# Side-chain replacements in a nanobody against a bacterial cytotoxin

The target was a bacterial cytotoxin, or possibly one domain of it. Its site was a mostly helical surface of mixed hydrophobic and charged residues, together with a strand and loop at the N-terminus.

Target sequence: MPKIEFSEHFLKLYDRLPAVIQDKVRKQIRLLAENPHHPSLQTKPIQGARGIYEARVDQNYRMTYERREDDTLLLRVVAQHDQAIKNP

Starting nanobody (VHH): QVQLVESGGGMVQPGGSLRLSCAASGFTFSNYFMSWVRRAPGKGPEWVSDIMQSGRFTWYADSVKGRFTISRDNAKNTLYLQMNSLKPEDTALYYCARLAEDYLRVIDHWGQGTQVTVSS

Here is the predicted structure of the unmutated complex.
């Protein structure tokens, strides 16, 4: 199971999310910690951002993370889809 | 040297409430994710709830969501579990557990547990 870290930027973005989205983010963080390949996450690399991946929160929201060599996943951004991809 | 000591268990009727406490010592409590795990008679361990170092993120098993509340007081080195609307199915030995530093869901220490019995 991967080691999970949170950037301060991620935490600030999380605090600004609607409560319903915050609930979904917490659920998806737990799934990411259990299995990054869980189908609900729909994980995939972000083009143009080496080593950075996106995971689905819901229809409109995504979170991004960096995969390190020591199997650590650093959560970087959570935002609406276009914003998360533009600034991962 | 790491010590986790649970308390607050007991016997209660269905629908009742209990508050479990876990006193932590021998480590910097505020640096660690903490967890509650329970073991019903004759069954393996069942994860109940996790809490982040600051308390900002909490997680619950579906079976307890809405009824149980995990919290922590880092000034007192204490983890809590408020259990409301208790059911016979909640009967178990409840363990306080420390998650490995920066690891979610990897337990590296736990206590001896406190017994919760929900019975008419």
């Amino acid at each position: 199971m991967p080691k999970i870290e949170f950037s301060e930027h991620f935490l600030k973005l999380y605090d600004r999310l609607p409560a319903v989205i915050q609930d979904k983010v917490r659920k998806q963080i737990r799934l990411l910690a259990e299995n990054p390949h869980h189908p609900s996450l729909q994980t995939k690399p972000i083009q143009g951002a080496r080593g950075i991946y996106e995971a689905r929160v819901d229809q409109n929201y995504r979170m991004t993370y960096e995969r390190r060599e020591d199997d650590t996943l650093l959560l970087r951004v959570v935002a609406q889809h276009d914003q998360a991809i533009k600034n991962p | 040297q790491v010590q986790l000591v649970e308390s607050g268990g007991g016997m209660v009727q269905p629908g009742g409430s209990l508050r479990l406490s876990c006193a932590a010592s021998g480590f910097t409590f505020s640096n660690y994710f903490m967890s509650w795990v329970r073991r019903a008679p004759g069954k393996g361990p069942e994860w109940v709830s996790d809490i982040m170092q600051s308390g900002r993120f909490t997680w619950y098993a579906d079976s307890v969501k809405g009824r149980f509340t995990i919290s922590r007081d880092n000034a007192k080195n204490t983890l809590y579990l408020q259990m409301n609307s208790l059911k016979p199915e909640d009967t178990a030995l409840y363990y306080c557990a420390r998650l490995a530093e920066d690891y979610l869901r990897v337990i590296d220490h736990w206590g001896q547990g406190t017994q919760v019995t929900v019975s008419s």

All structures and outcomes here were predicted by computation, and none was verified by measurement. Numbering runs sequentially along each chain and follows no antibody scheme.

## Trial 1: Asp102Leu

Asp102Leu was predicted to leave the complex about as stable as before. In CDR3, Asp102 had touched target Lys3 and formed a backbone hydrogen bond with target Ile4, close to the like-charged Glu5. With leucine the pose shifted, and the residue met target Met1, Arg30, Ala33 and Glu34 instead. Gains and losses may have cancelled, and the starting design remained the running best.

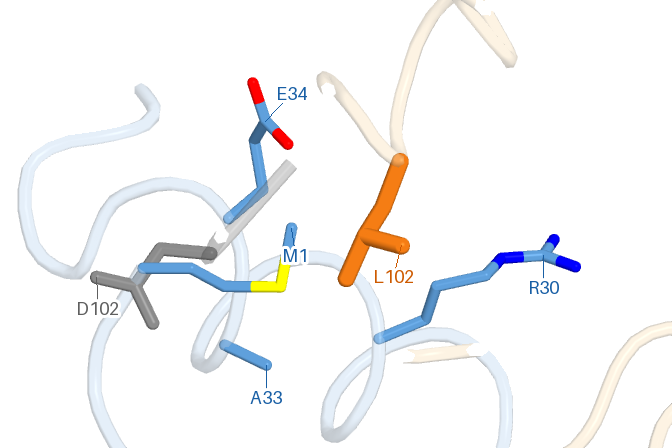
Asp102Leu with the old binder laid onto the new pose, showing the old side chain in gray, the new one in orange, and target Met1, Arg30, Ala33 and Glu34 in blue. Dashes in these pictures mark polar contacts in a single prediction; the text goes by what most predictions agree on, which may be fewer bonds.

## Trial 2: Trp59Gln

With Trp59Gln, the binder was expected to bind less tightly. This CDR2 tryptophan had lain against target Arg26, Ile29 and Arg30 and hydrogen-bonded to the Arg26 backbone. The variant could not be placed reliably. Glutamine can donate a hydrogen bond too, so the broad ring was probably what it lacked.

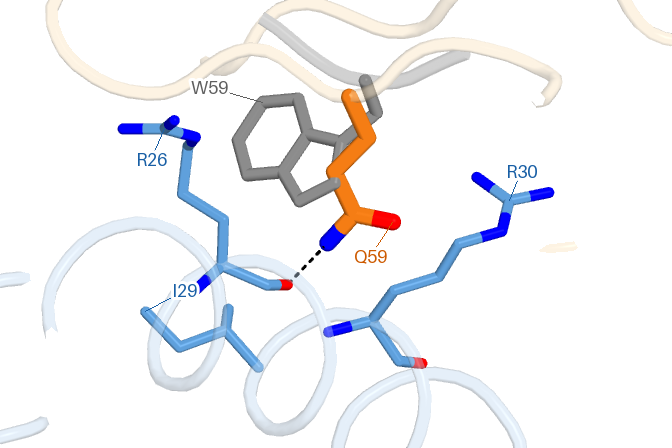
Trp59Gln beside target Arg26, Ile29 and Arg30.

## Trial 3: Tyr103Gly

Predicted binding strength for Tyr103Gly seemed level with the running best. The CDR3 tyrosine had rested on target Lys3, whereas glycine made no consistent contact. That packing apparently contributed little, but the replacement offered no advantage and was not kept.

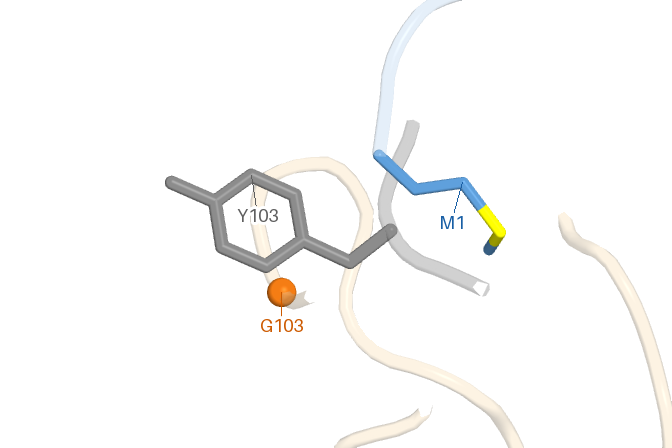
Tyr103Gly near target Met1, with the old binder laid onto the new pose.

## Trial 4: Arg105Gln

Arg105Gln was computed to be roughly affinity-neutral. In CDR3, Arg105 had formed a salt bridge with target Glu34 while lying against the positively charged target Arg30. Glutamine kept only packing with Glu34. Losing an attraction and a repulsion together may have evened out, and arginine stayed.

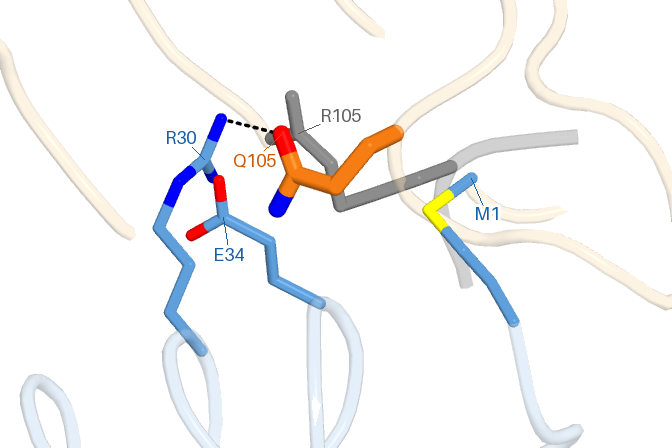
Arg105Gln with target Met1, Arg30 and Glu34.

## Trial 5: Arg56Ser

Arg56Ser destabilized the modelled complex. Arg56 in CDR2 had made a salt bridge with target Asp15, which a short, neutral serine cannot reproduce. That loss was the likely cause, although the variant gave no dependable pose to inspect.

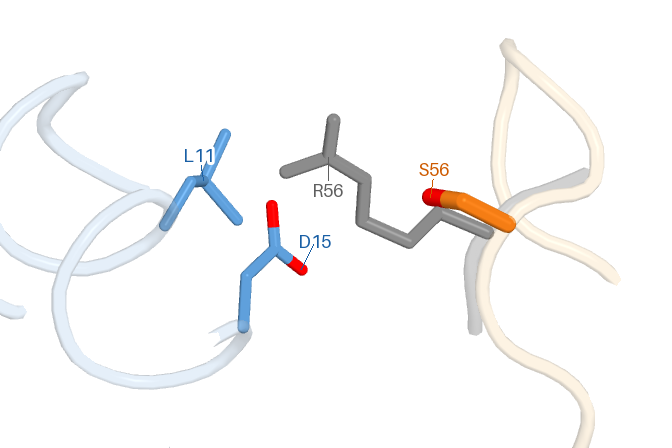
Arg56Ser laid onto the earlier design's pose, with target Leu11 and Asp15.

## Trial 6: Trp59Glu

With Trp59Glu, weaker binding was expected. An acid might seem a good partner for target Arg26 and Arg30, but tryptophan had packed against both, as well as target Ile29. The variant's placement was uncertain, and charge was apparently no substitute for that packing surface.

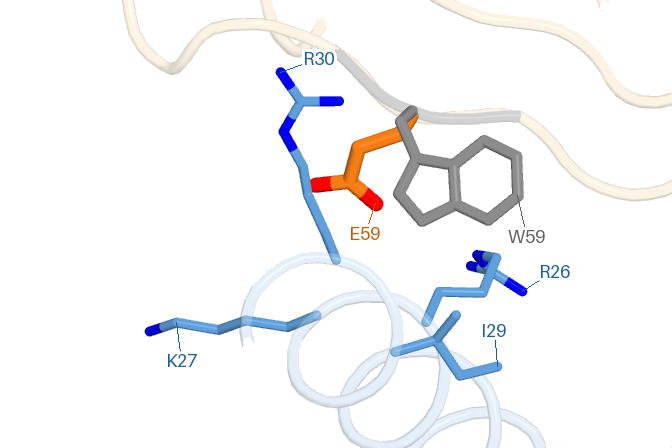
Trp59Glu laid onto the earlier design's pose, with target Arg26, Lys27, Ile29 and Arg30.

## Trial 7: Trp59Asp

Computed binding strength for Trp59Asp was lower than for the running best. Aspartate offers even less surface than glutamate to cover target Arg26, Ile29 and Arg30, and again no trustworthy pose emerged. All three polar replacements pointed to a need for the large ring, so Trp59 stayed.

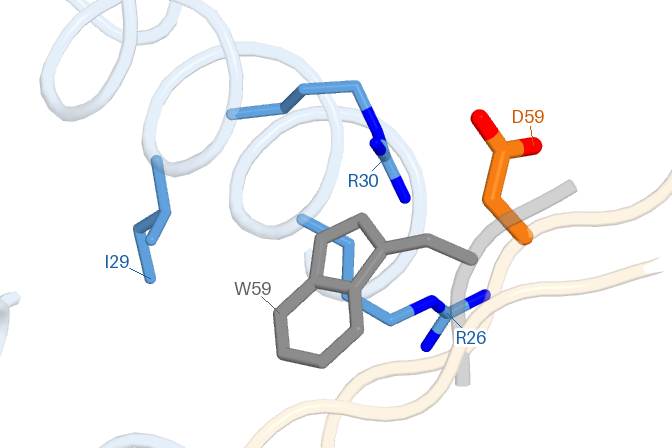
Trp59Asp beside target Arg26, Ile29 and Arg30.

## Trial 8: Phe57Tyr

Phe57Tyr was predicted to be affinity-reducing. In CDR2, Phe57 had occupied a hydrophobic patch formed by target Phe6, Leu11, Tyr14 and Ile29. The tyrosine's contacts could not be established, but its hydroxyl plausibly added bulk and polarity where neither fitted.

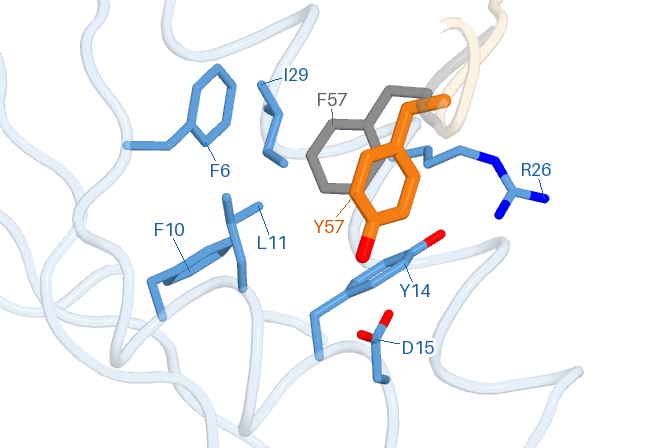
Phe57Tyr laid onto the earlier design's pose, among target residues including Phe6, Leu11, Tyr14 and Ile29.

## Trial 9: Arg105Val

Arg105Val was predicted to stabilize the complex. Valine gave up the salt bridge with target Glu34 and removed the like charge beside target Arg30, packing against target Met1, Ala33 and Glu34. Binder Leu104 also reached target Ile29. Since glutamine had removed the charge without benefit, the compact nonpolar fit probably made the difference. This variant became the running best.

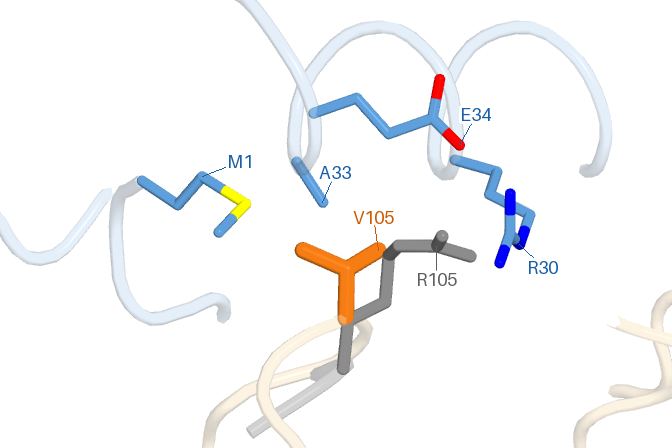
Arg105Val with target Met1, Arg30, Ala33 and Glu34.

## Trial 10: Val105Met

With Val105Met, the binder was expected to hold the target less tightly. Methionine kept valine's partners and added target Arg30. However, binder Leu104 lost target Ile29 and Arg30, and binder Val106 lost target Met1. The longer side chain seemed to gain its contact at its neighbours' expense.

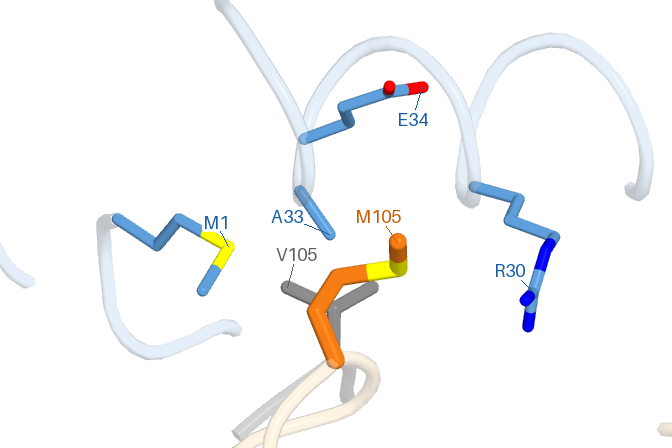
Val105Met with target Met1, Arg30, Ala33 and Glu34.

## Trial 11: Phe33Leu

Predicted binding strength for Phe33Leu was far lower than for the running best. The binder's Phe33, in CDR1, had only grazed target Phe6, and the variant could not be positioned with confidence. So light a contact did not explain so large a loss. The ring may have supported the surrounding binder loops.

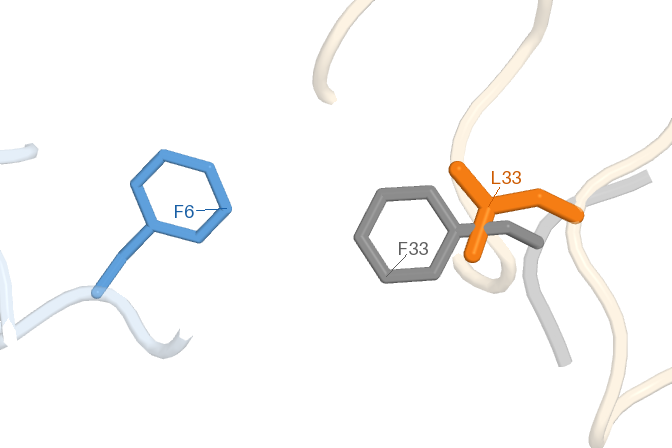
Phe33Leu next to target Phe6.

## Trial 12: Arg56Glu

Arg56Glu was computed to be strongly affinity-reducing. Arginine had lain against target Leu11 and paired with target Asp15. No reliable pose was obtained for glutamate, but in the old arrangement it would have put an acid near an acid, probably turning attraction into repulsion.

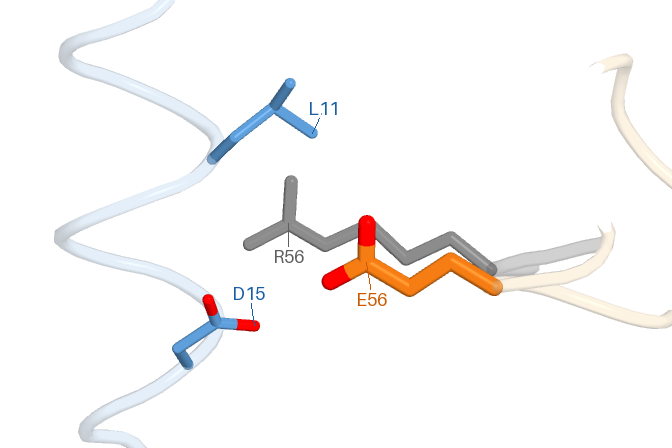
Arg56Glu laid onto the earlier design's pose, with target Leu11 and Asp15.

## Trial 13: Val105Leu

The predicted outcome of Val105Leu was a less stable complex. Leucine touched target Arg30 and Glu34 but lost valine's contacts with target Met1 and Ala33. As with methionine, binder Leu104 came away from target Ile29 and Arg30. Hydrophobicity alone appeared insufficient here, and the smaller, beta-branched valine stayed.

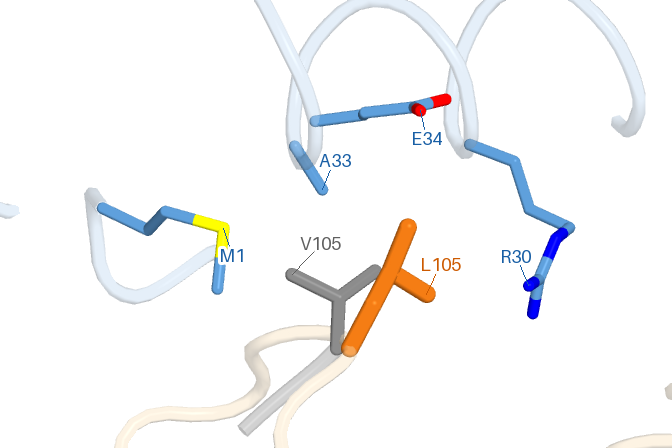
Val105Leu with target Met1, Arg30, Ala33 and Glu34.

## Trial 14: Leu104Phe

With Leu104Phe, the binder was expected to bind less tightly. This CDR3 leucine had fitted against the target helix at Ile29, Arg30 and Ala33. A larger, rigid ring may not have suited that space, though the variant's pose was too uncertain to tell.

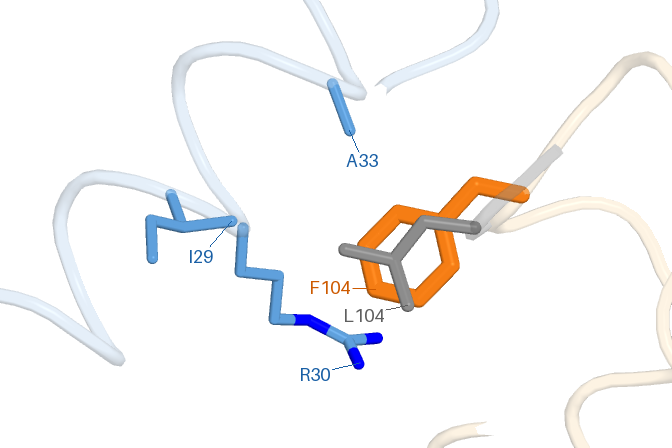
Leu104Phe beside target Ile29, Arg30 and Ala33.

## Trial 15: Asp102Gly

Modelled binding strength for Asp102Gly was far higher than for the running best. Glycine lost the packing against target Lys3 but kept the backbone hydrogen bond with target Ile4, with no negative charge beside target Glu5. Binder Phe33 now packed against target Phe6, and target Ile29 gained contact with binder Trp59 while losing Leu104.

Leucine had also removed the charge, in the starting design, but had shifted the pose and lost the Ile4 bond. The benefit therefore probably came from relieving repulsion while preserving the backbone pairing. Gly102 was carried forward with Val105.

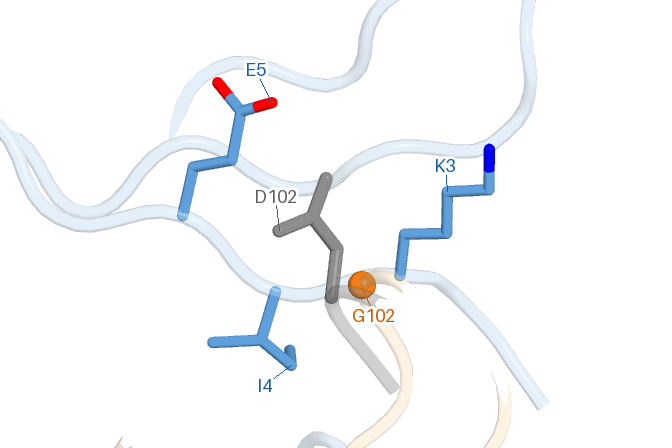
Asp102Gly alongside target Lys3, Ile4 and Glu5.

## Trial 16: Phe57Ile

Phe57Ile was predicted to be strongly affinity-enhancing. Isoleucine kept the contacts with target Phe6, Leu11 and Tyr14, gave up Phe10 and Ile29, and added Arg26. Nearby, binder Met52 gained packing against target Leu11, and binder Arg56 gained a salt bridge with target Glu8. Taken with the tyrosine result, this suggested that a smaller nonpolar side chain let CDR2 settle better onto the patch. The replacement was kept.

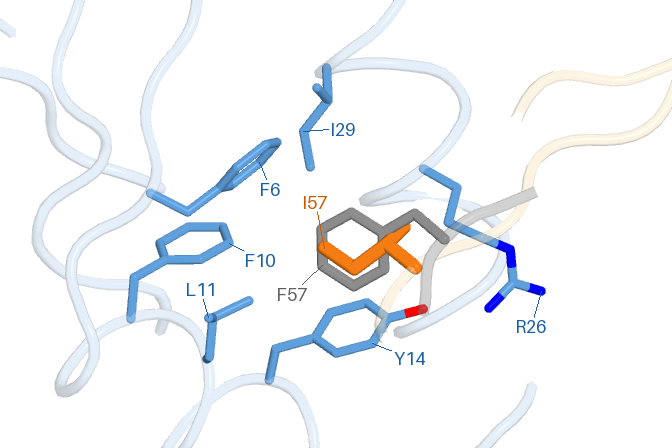
Phe57Ile among target Phe6, Phe10, Leu11, Tyr14, Arg26 and Ile29.

## The overall best and what this target wants

The best design combined Phe57Ile, Asp102Gly and Arg105Val. It was predicted to bind far better than the start, with a confidently modelled interface.

Final nanobody: QVQLVESGGGMVQPGGSLRLSCAASGFTFSNYFMSWVRRAPGKGPEWVSDIMQSGRITWYADSVKGRFTISRDNAKNTLYLQMNSLKPEDTALYYCARLAEGYLVVIDHWGQGTQVTVSS

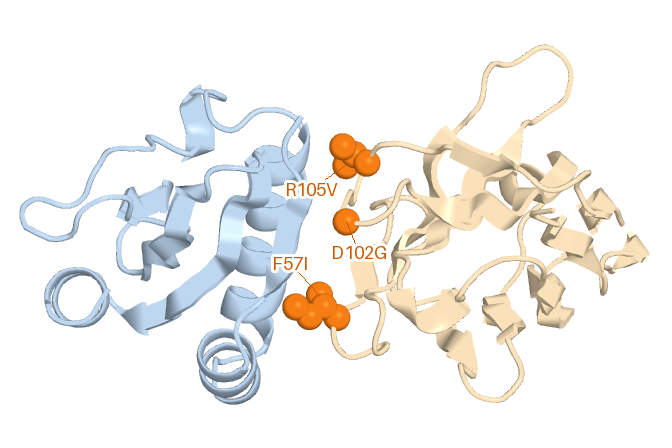
The whole final complex, with the target in pale blue, the binder in pale orange and the side chains that differ from the start as orange spheres.

In CDR2, the predictions favored a compact hydrophobic residue at binder position 57 against target Phe6, Leu11 and Tyr14. They also favored tryptophan at 59 across target Arg26, Ile29 and Arg30, and arginine at 56 facing target Glu8 and Asp15. In CDR1, the aromatic Phe33 was worth keeping despite its modest contact. Binder Asp50 and Lys65 formed salt bridges with target Arg30 and Asp23, respectively, but neither was varied.

In CDR3, the predictions favored small side chains: glycine at 102, paired with the target Ile4 backbone, and valine at 105 against target Met1, Ala33 and Glu34, with leucine retained at 104. The binder changes they disfavored were smaller polar residues at 59, loss or reversal of the charge at 56, leucine at 33, tyrosine at 57, phenylalanine at 104 and longer hydrophobic side chains at 105.